The starting design was a 117-residue nanobody (VHH), modelled against an HNH nuclease domain-containing protein from Porphyromonas gingivalis. No binding measurements enter this account; every structure and outcome was computed.

Target sequence: MRKIIKGREPDAWLKYRCTPGAVYQRKPALADSLLLEQGYVCAYCEKRIDVQDLRVEHIKPRSQYPAQQLSYSNMVACCSGQSQGSAHCDCSKKDEEITLNLFTDALFLSISYKHDGTISSANKSWNDDINITLNLNCLSLKENRKLALEGLLEIIKKEDYSQGVLKRLKARYEAKDKGHKFAEYRGIILYYIDKKLSP

Starting nanobody: QVQLQESGGGLVQPGGSLRLSCAASGFTISLASMRWYRQAPGEEREFVAFIITGGGSTNYADSVKGRFTISRDNGKNTLYLQMNSLKPEDTAVYFCVARRPGRSASWGQGTQVTVSS

In silico complex, binder last:
Amino acid sequence: MRKIIKGREPDAWLKYRCTPGAVYQRKPALADSLLLEQGYVCAYCEKRIDVQDLRVEHIKPRSQYPAQQLSYSNMVACCSGQSQGSAHCDCSKKDEEITLNLFTDALFLSISYKHDGTISSANKSWNDDINITLNLNCLSLKENRKLALEGLLEIIKKEDYSQGVLKRLKARYEAKDKGHKFAEYRGIILYYIDKKLSP
Amino acid sequence: QVQLQESGGGLVQPGGSLRLSCAASGFTISLASMRWYRQAPGEEREFVAFIITGGGSTNYADSVKGRFTISRDNGKNTLYLQMNSLKPEDTAVYFCVARRPGRSASWGQGTQVTVSS
Repeated sequence: MRKIIKGREPDAWLKYRCTPGAVYQRKPALADSLLLEQGYVCAYCEKRIDVQDLRVEHIKPRSQYPAQQLSYSNMVACCSGQSQGSAHCDCSKKDEEITLNLFTDALFLSISYKHDGTISSANKSWNDDINITLNLNCLSLKENRKLALEGLLEIIKKEDYSQGVLKRLKARYEAKDKGHKFAEYRGIILYYIDKKLSP
Repeated sequence: QVQLQESGGGLVQPGGSLRLSCAASGFTISLASMRWYRQAPGEEREFVAFIITGGGSTNYADSVKGRFTISRDNGKNTLYLQMNSLKPEDTAVYFCVARRPGRSASWGQGTQVTVSS
């Protein structure tokens, strides 16, 4: 899970939402803007997403906050959360509110990972969002984060654990690639790199 | 003080049925989202079923779809899990969980379900 930096909404969305009587509809320009902003990963679990499988997530749900249904700052792109065995992300959250804030440093400073792929927060309410509402410790997501970490550890083991290698890897995982994509599950990767860089 | 108390667990044969209850006190059950989780020995806790605040929308783990039904009785302030066509792999401790908007989760202590011939 990584901080989302909200950019400017697309002009086509601004024009649509200023139309009298406008209600939420997914528009191509909205979906494209959210995907590009997030590097084509789910806001919650960091799974690969694209225009064909994303869900536009209303952080404050439309059913309870109709005045915010068109607000770009209330929207992120997420996966459907349908996987073998357990619902997560959108499919688990539905119209529930979360207490964590994807746009602040405080959340991400509170997050820890384990080698088995477990994600947690030091804040009890945010940890309940992670484990219950979003179900981010379901088996499939833990396995995927574990595999991502194991891949990093193999690279580091071959490169003699130099500070220069770790700093290059950090810069690589903090940036989008040439396709404007972040790596899947980069949260656990960057967490572990930072721990290795720490004295 | 918010409290959740599960009951209705027990020993049942494969193919049998059981209804779990979760009595809530200290809050109005319709004002919370409610979930059932289960945990088998040596396993991690797993999601079973969900009912949203105010009722209506439900969701189920794939392993229980079509066999389990979540519901609530607002008059009795009680959550239910109807479990039909029970299988040995349904053997676990079952927990109810409540989330009120903007609050930390409240967990019950659990009730044991054992499916064995």

Residues are numbered sequentially along each chain, not by an antibody scheme. The nanobody bridged a charged target loop, K94 to E96, and a helical patch around D128, D129 and I132. In its CDR1, S33 hydrogen-bonded to target E96, while R35 made a salt bridge to E96, hydrogen-bonded to the S92 backbone and touched I132. Its CDR2 residues F50 and N59 lay against target K94, and I52 against D95. From CDR3, R99 formed a salt bridge with target D129 and a hydrogen bond with T133.

For this binder, S33→R/S57→Y was predicted to hinder binding. S33 in CDR1 had hydrogen-bonded to target E96, and S57 in CDR2 had grazed target K94. The mutant could not be placed reliably. Arginine complements glutamate in charge but may have been too long for this site, although the tyrosine could also have been responsible.

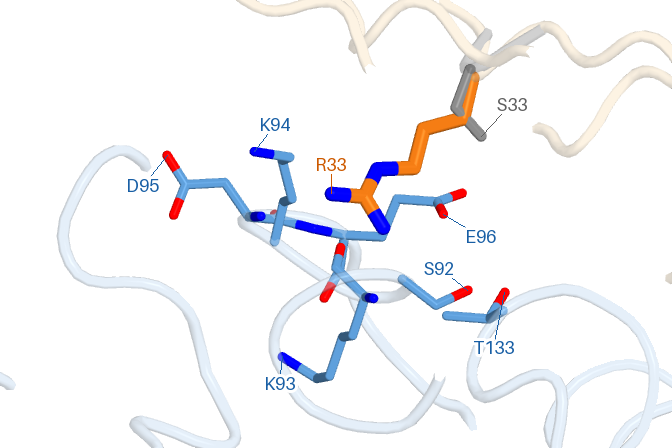
S33→R is laid onto the earlier pose near target K94, D95 and E96, with the old side chain gray, the new one orange and target residues blue. Here and below, any dashes link polar atoms that lie close in one sampled model; the text counts only contacts that most of the models share.

When P101→L/R103→E was introduced into the running best, still the starting design, predicted binding was weakened. Both CDR3 residues had been peripheral, P101 brushing target E97, and R103 target T99 and S125. No dependable pose emerged. Losing proline may have loosened the loop, or the new glutamate may have been repelled by this acidic surface.

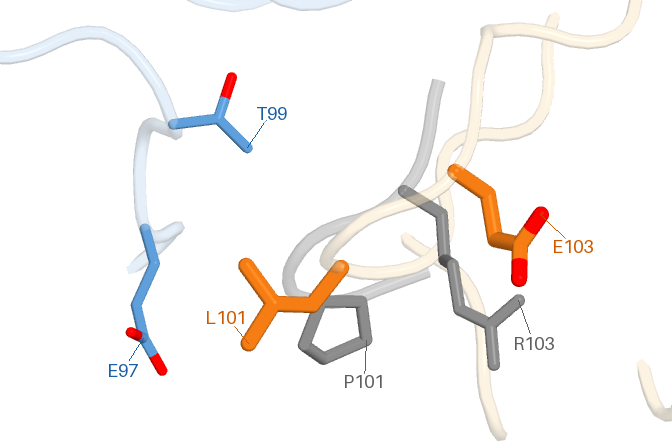
P101→L/R103→E is shown with target E97 and T99.

Modelled binding of the target after S33→A/I52→N improved. A33 in CDR1 gave up the serine's hydrogen bond but stayed against target E96. N52 in CDR2 only skimmed target D95, where isoleucine had sat closely, and binder F50 and N59 drew away from target K94. These losses do not explain the gain, though a polar amide may suit an aspartate neighbor better than isoleucine does. Both swaps were carried forward.

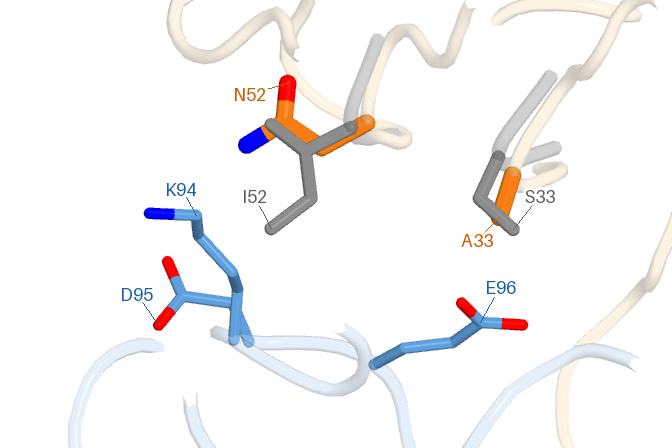
S33→A/I52→N is shown with target K94, D95 and E96.

The complex bearing R35→I/R99→E was predicted to be much looser than with the running best. R35 in CDR1 had paired with target E96. R99 in CDR3 had paired with target D129 and hydrogen-bonded to T133 and the S125 backbone. The mutant had no well-defined placement, plausibly because it lost both salt bridges and offered a negative charge to target D128 and D129.

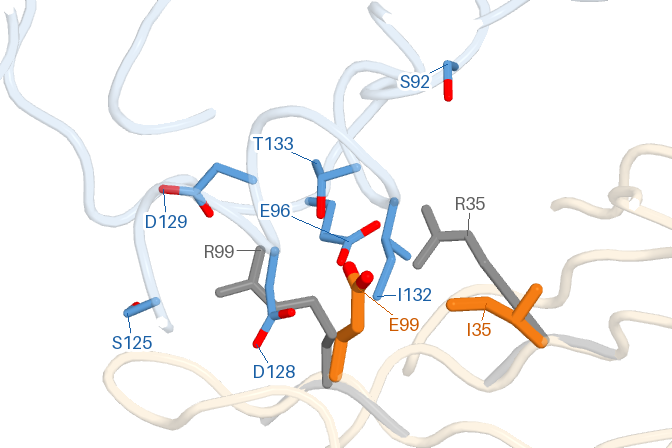
R35→I/R99→E is laid onto the earlier pose, with target residues including E96, D128, D129 and T133.

The single swap F50→Y was computed to be about neutral for binding. In CDR2, the phenylalanine had made only glancing contact with target E96, whereas the tyrosine rested against target K94. An aromatic ring can cradle a lysine side chain, but this contact brought no clear advantage here, and the swap was not kept.

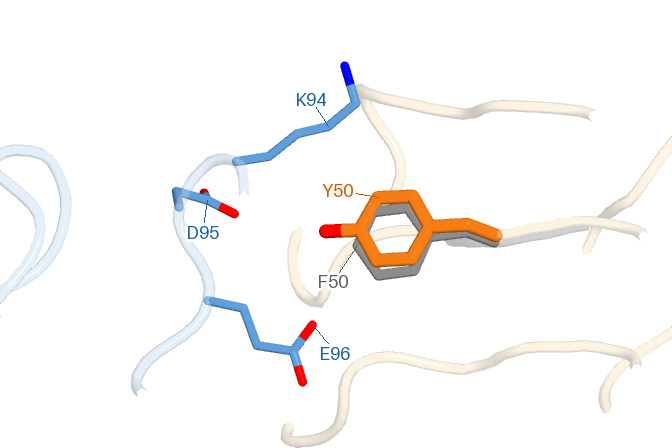
F50→Y is shown with target K94, D95 and E96.

Introducing G102→N into the running best weakened predicted binding. The CDR3 glycine had lightly touched target T99, and the asparagine lightly touched both E97 and T99. Such marginal contacts do not account for the loss. Glycine permits backbone angles that other residues tolerate less well, so the loop may have needed that freedom.

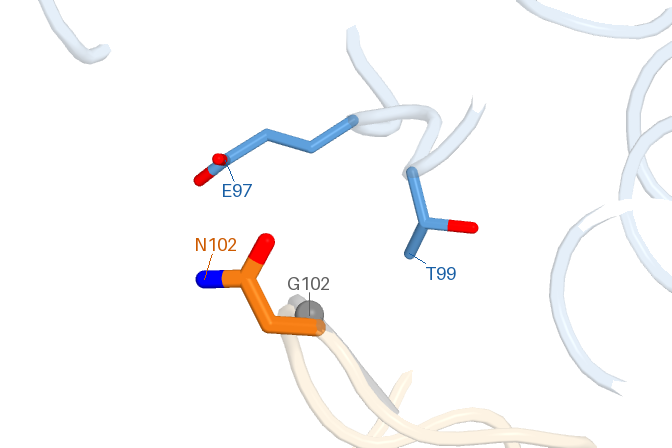
G102→N is shown with target E97 and T99.

Expected binding after A33→R/G102→Y deteriorated sharply. A33 in CDR1 had nestled against target E96, and G102 in CDR3 had been at the edge of T99. With both small residues enlarged, the binder's position became uncertain. This resembled the earlier results with arginine at 33 and with the loss of G102, and either swap could have contributed.

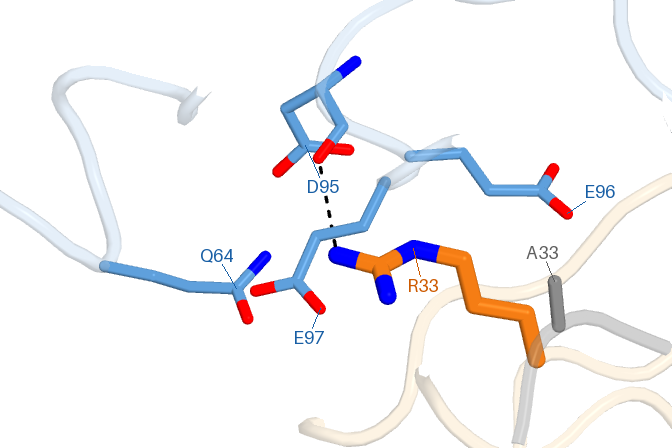
A33→R is shown with target Q64, D95, E96 and E97.

The mutant T53→H/R99→L was predicted to form a far looser complex than the running best. T53 in CDR2 had only brushed target Q64, while R99 in CDR3 had been closely engaged with target D128, D129 and T133. No credible pose was found. Leucine can supply neither a salt bridge nor side-chain hydrogen bonds, making it the likelier cause, but the histidine was not tested separately.

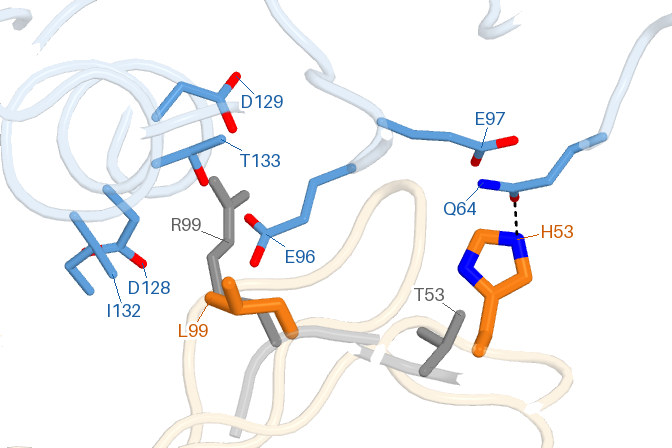
T53→H/R99→L is shown with target residues including Q64, D128, D129 and T133.

For this binder, A33→L/R103→K was essentially neutral for predicted binding. The pose changed, however. Position 33 in CDR1 left target E96, and its leucine lay against target D128 and I132, the latter a natural hydrophobic partner. K103 in CDR3 made no consistent contact, where arginine had skirted target T99 and S125. The result therefore did not show that leucine fitted the original site, and neither swap was retained.

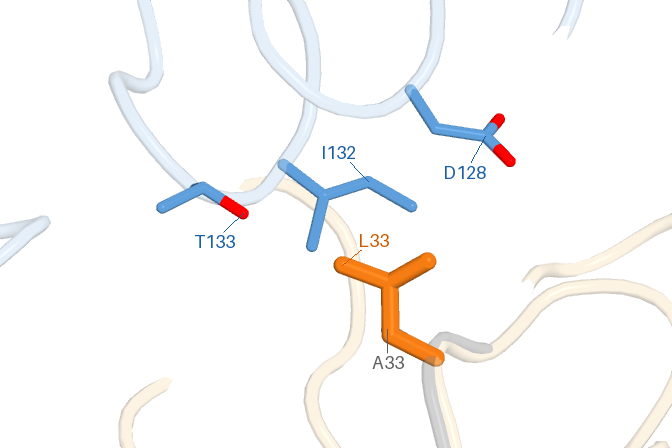
A33→L is shown near target D128, I132 and T133, with the old binder laid onto the new pose.

When R35→M/G102→M was introduced, modelled binding was greatly weakened. R35 in CDR1 had combined a salt bridge to target E96 with contact to I132, and G102 in CDR3 had grazed target T99. The mutant did not settle into a reliable pose. Methionine can mimic the hydrocarbon stem of arginine but not its charge, and replacing the glycine probably added a separate cost.

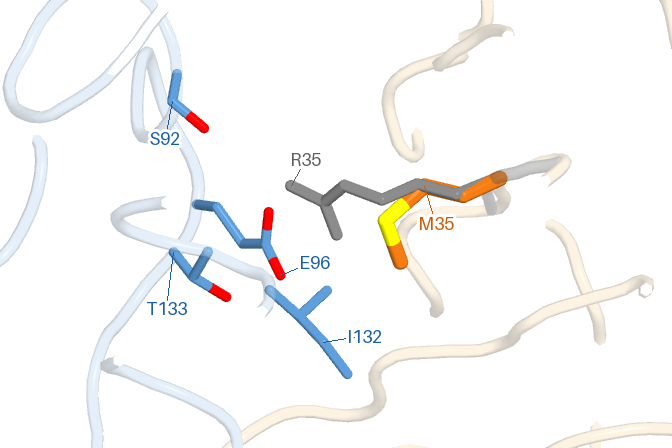
R35→M is laid onto the earlier pose with target S92, E96, I132 and T133.

Predicted binding after N59→M improved. In the running best, this CDR2 asparagine had made only faint contact with target A87 and C91. Methionine instead lay along target K94. Its flexible, nonpolar side chain probably suited the hydrocarbon portion of the lysine. The gain could be assigned to this single swap, which joined A33 and N52 in the running best.

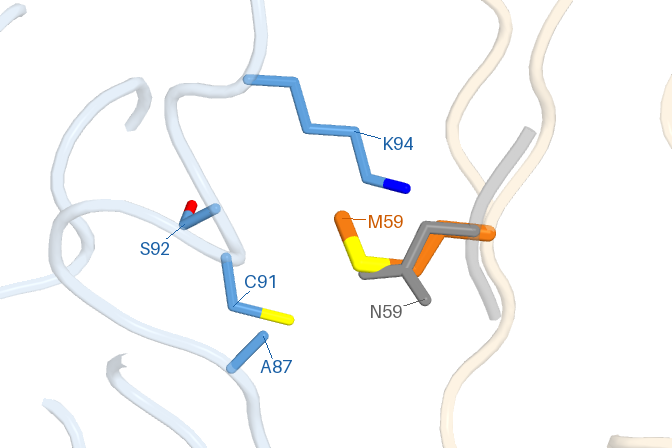
N59→M is shown with target A87, C91, S92 and K94.

The complex bearing R99→V/G102→D was expected to be much looser than with the new running best. Within CDR3, R99 had lain across target D128, D129 and I132, with its salt bridge and T133 hydrogen bond intact, while G102 had just reached target T99. The mutant's placement was unresolved. Valine lacks arginine's reach and charge, and aspartate both displaced the glycine and added negative charge near an acidic surface.

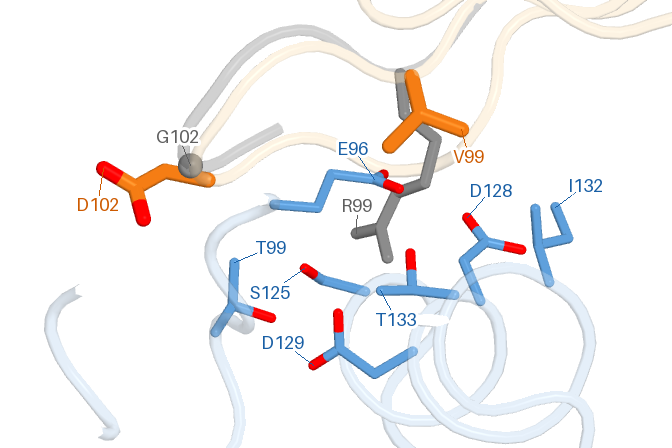
R99→V/G102→D is laid onto the earlier pose, with target residues including T99, D128, D129 and T133.

The pair A33→S/R99→K was predicted to hinder binding severely. A33 in CDR1 had contacted target E96, and R99 in CDR3 had bonded to target D129 and T133. Although both swaps were conservative, no trustworthy pose remained. Serine at 33 had been compatible with the starting pose, so suspicion fell mainly on the lysine. It keeps the charge but lacks the broad guanidinium group that can engage several partners at once.

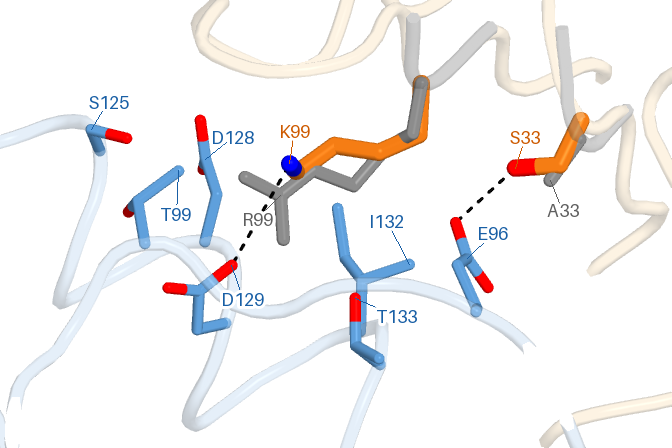
A33→S/R99→K is shown with target residues including E96, D128, D129 and T133.

With R35→Y/M59→F in the running best, computed binding was markedly weakened. R35 in CDR1 had engaged target E96 and I132, and M59 in CDR2 had lain along target K94. The mutant could not be positioned with confidence. Tyrosine cannot replace the salt bridge, and a rigid phenyl ring may fit less readily than methionine, but the two effects were not separated.

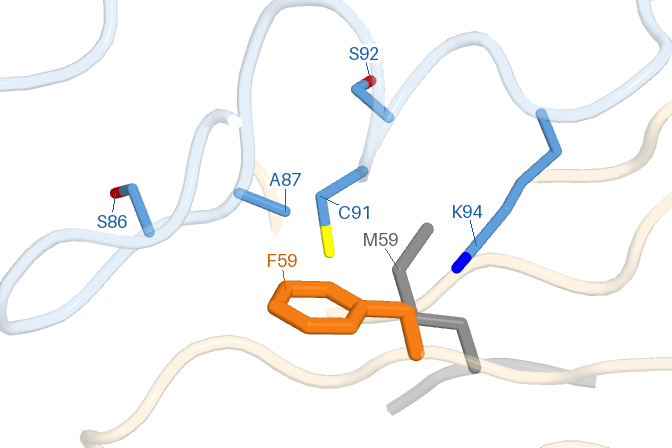
M59→F is shown with target S86, A87, C91, S92 and K94.

Modelled binding after F50→Y/T53→S improved, and both CDR2 swaps were kept. Y50 rested against target K94, where phenylalanine had only skimmed K94 and E96. Neither threonine nor serine at 53 held a consistent target contact, but the neighboring binder residue N52 gained a hydrogen bond to target D95. F50→Y alone had been neutral before M59 was present, so the gain may reflect the serine, the methionine background or a combined adjustment of CDR2.

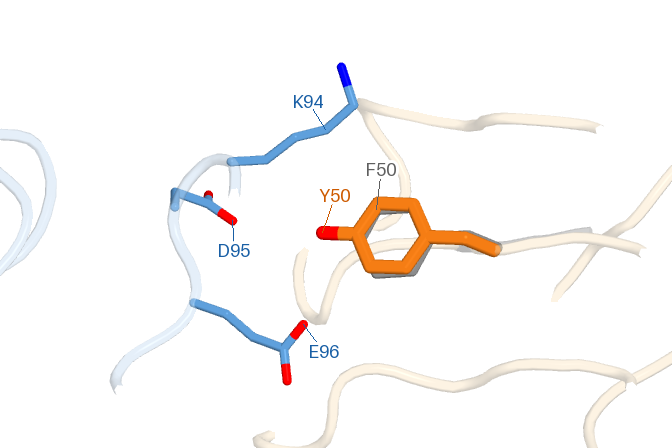
F50→Y is shown with target K94, D95 and E96.

The best design overall carried S33→A/F50→Y/I52→N/T53→S/N59→M. It was predicted to bind far better than the starting design, although confidence in its modelled interface was only moderate.

Final nanobody: QVQLQESGGGLVQPGGSLRLSCAASGFTISLAAMRWYRQAPGEEREFVAYINSGGGSTMYADSVKGRFTISRDNGKNTLYLQMNSLKPEDTAVYFCVARRPGRSASWGQGTQVTVSS

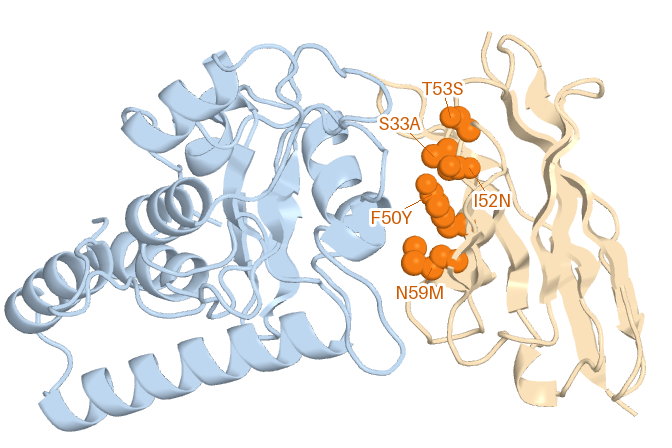
The whole final complex is shown with the target pale blue, the binder pale orange and the side chains that differ from the start as orange spheres.

Against this target, the predictions favored two binder arginines: R35 for target E96 and I132, and R99 for target D128, D129, I132 and T133. Every mutant that replaced either fared far worse, including the one with lysine at 99, though each also carried a second swap. Around the target's K94 to E96 loop, they favored a small residue at binder position 33, an asparagine at 52 able to hydrogen-bond to D95, and tyrosine at 50 with methionine at 59 lying against K94. Of these, only methionine showed a benefit alone. Further contacts, not tested by swaps, came from binder E44 pairing with target K142, S104 and A105 meeting target K124 and D128, and W107 covering target I132.

The predictions favored keeping glycine at binder position 102 and, less certainly, leaving P101 and R103 in place. They argued against arginine at 33, against adding acidic residues to CDR3, and above all against giving up R35 or R99.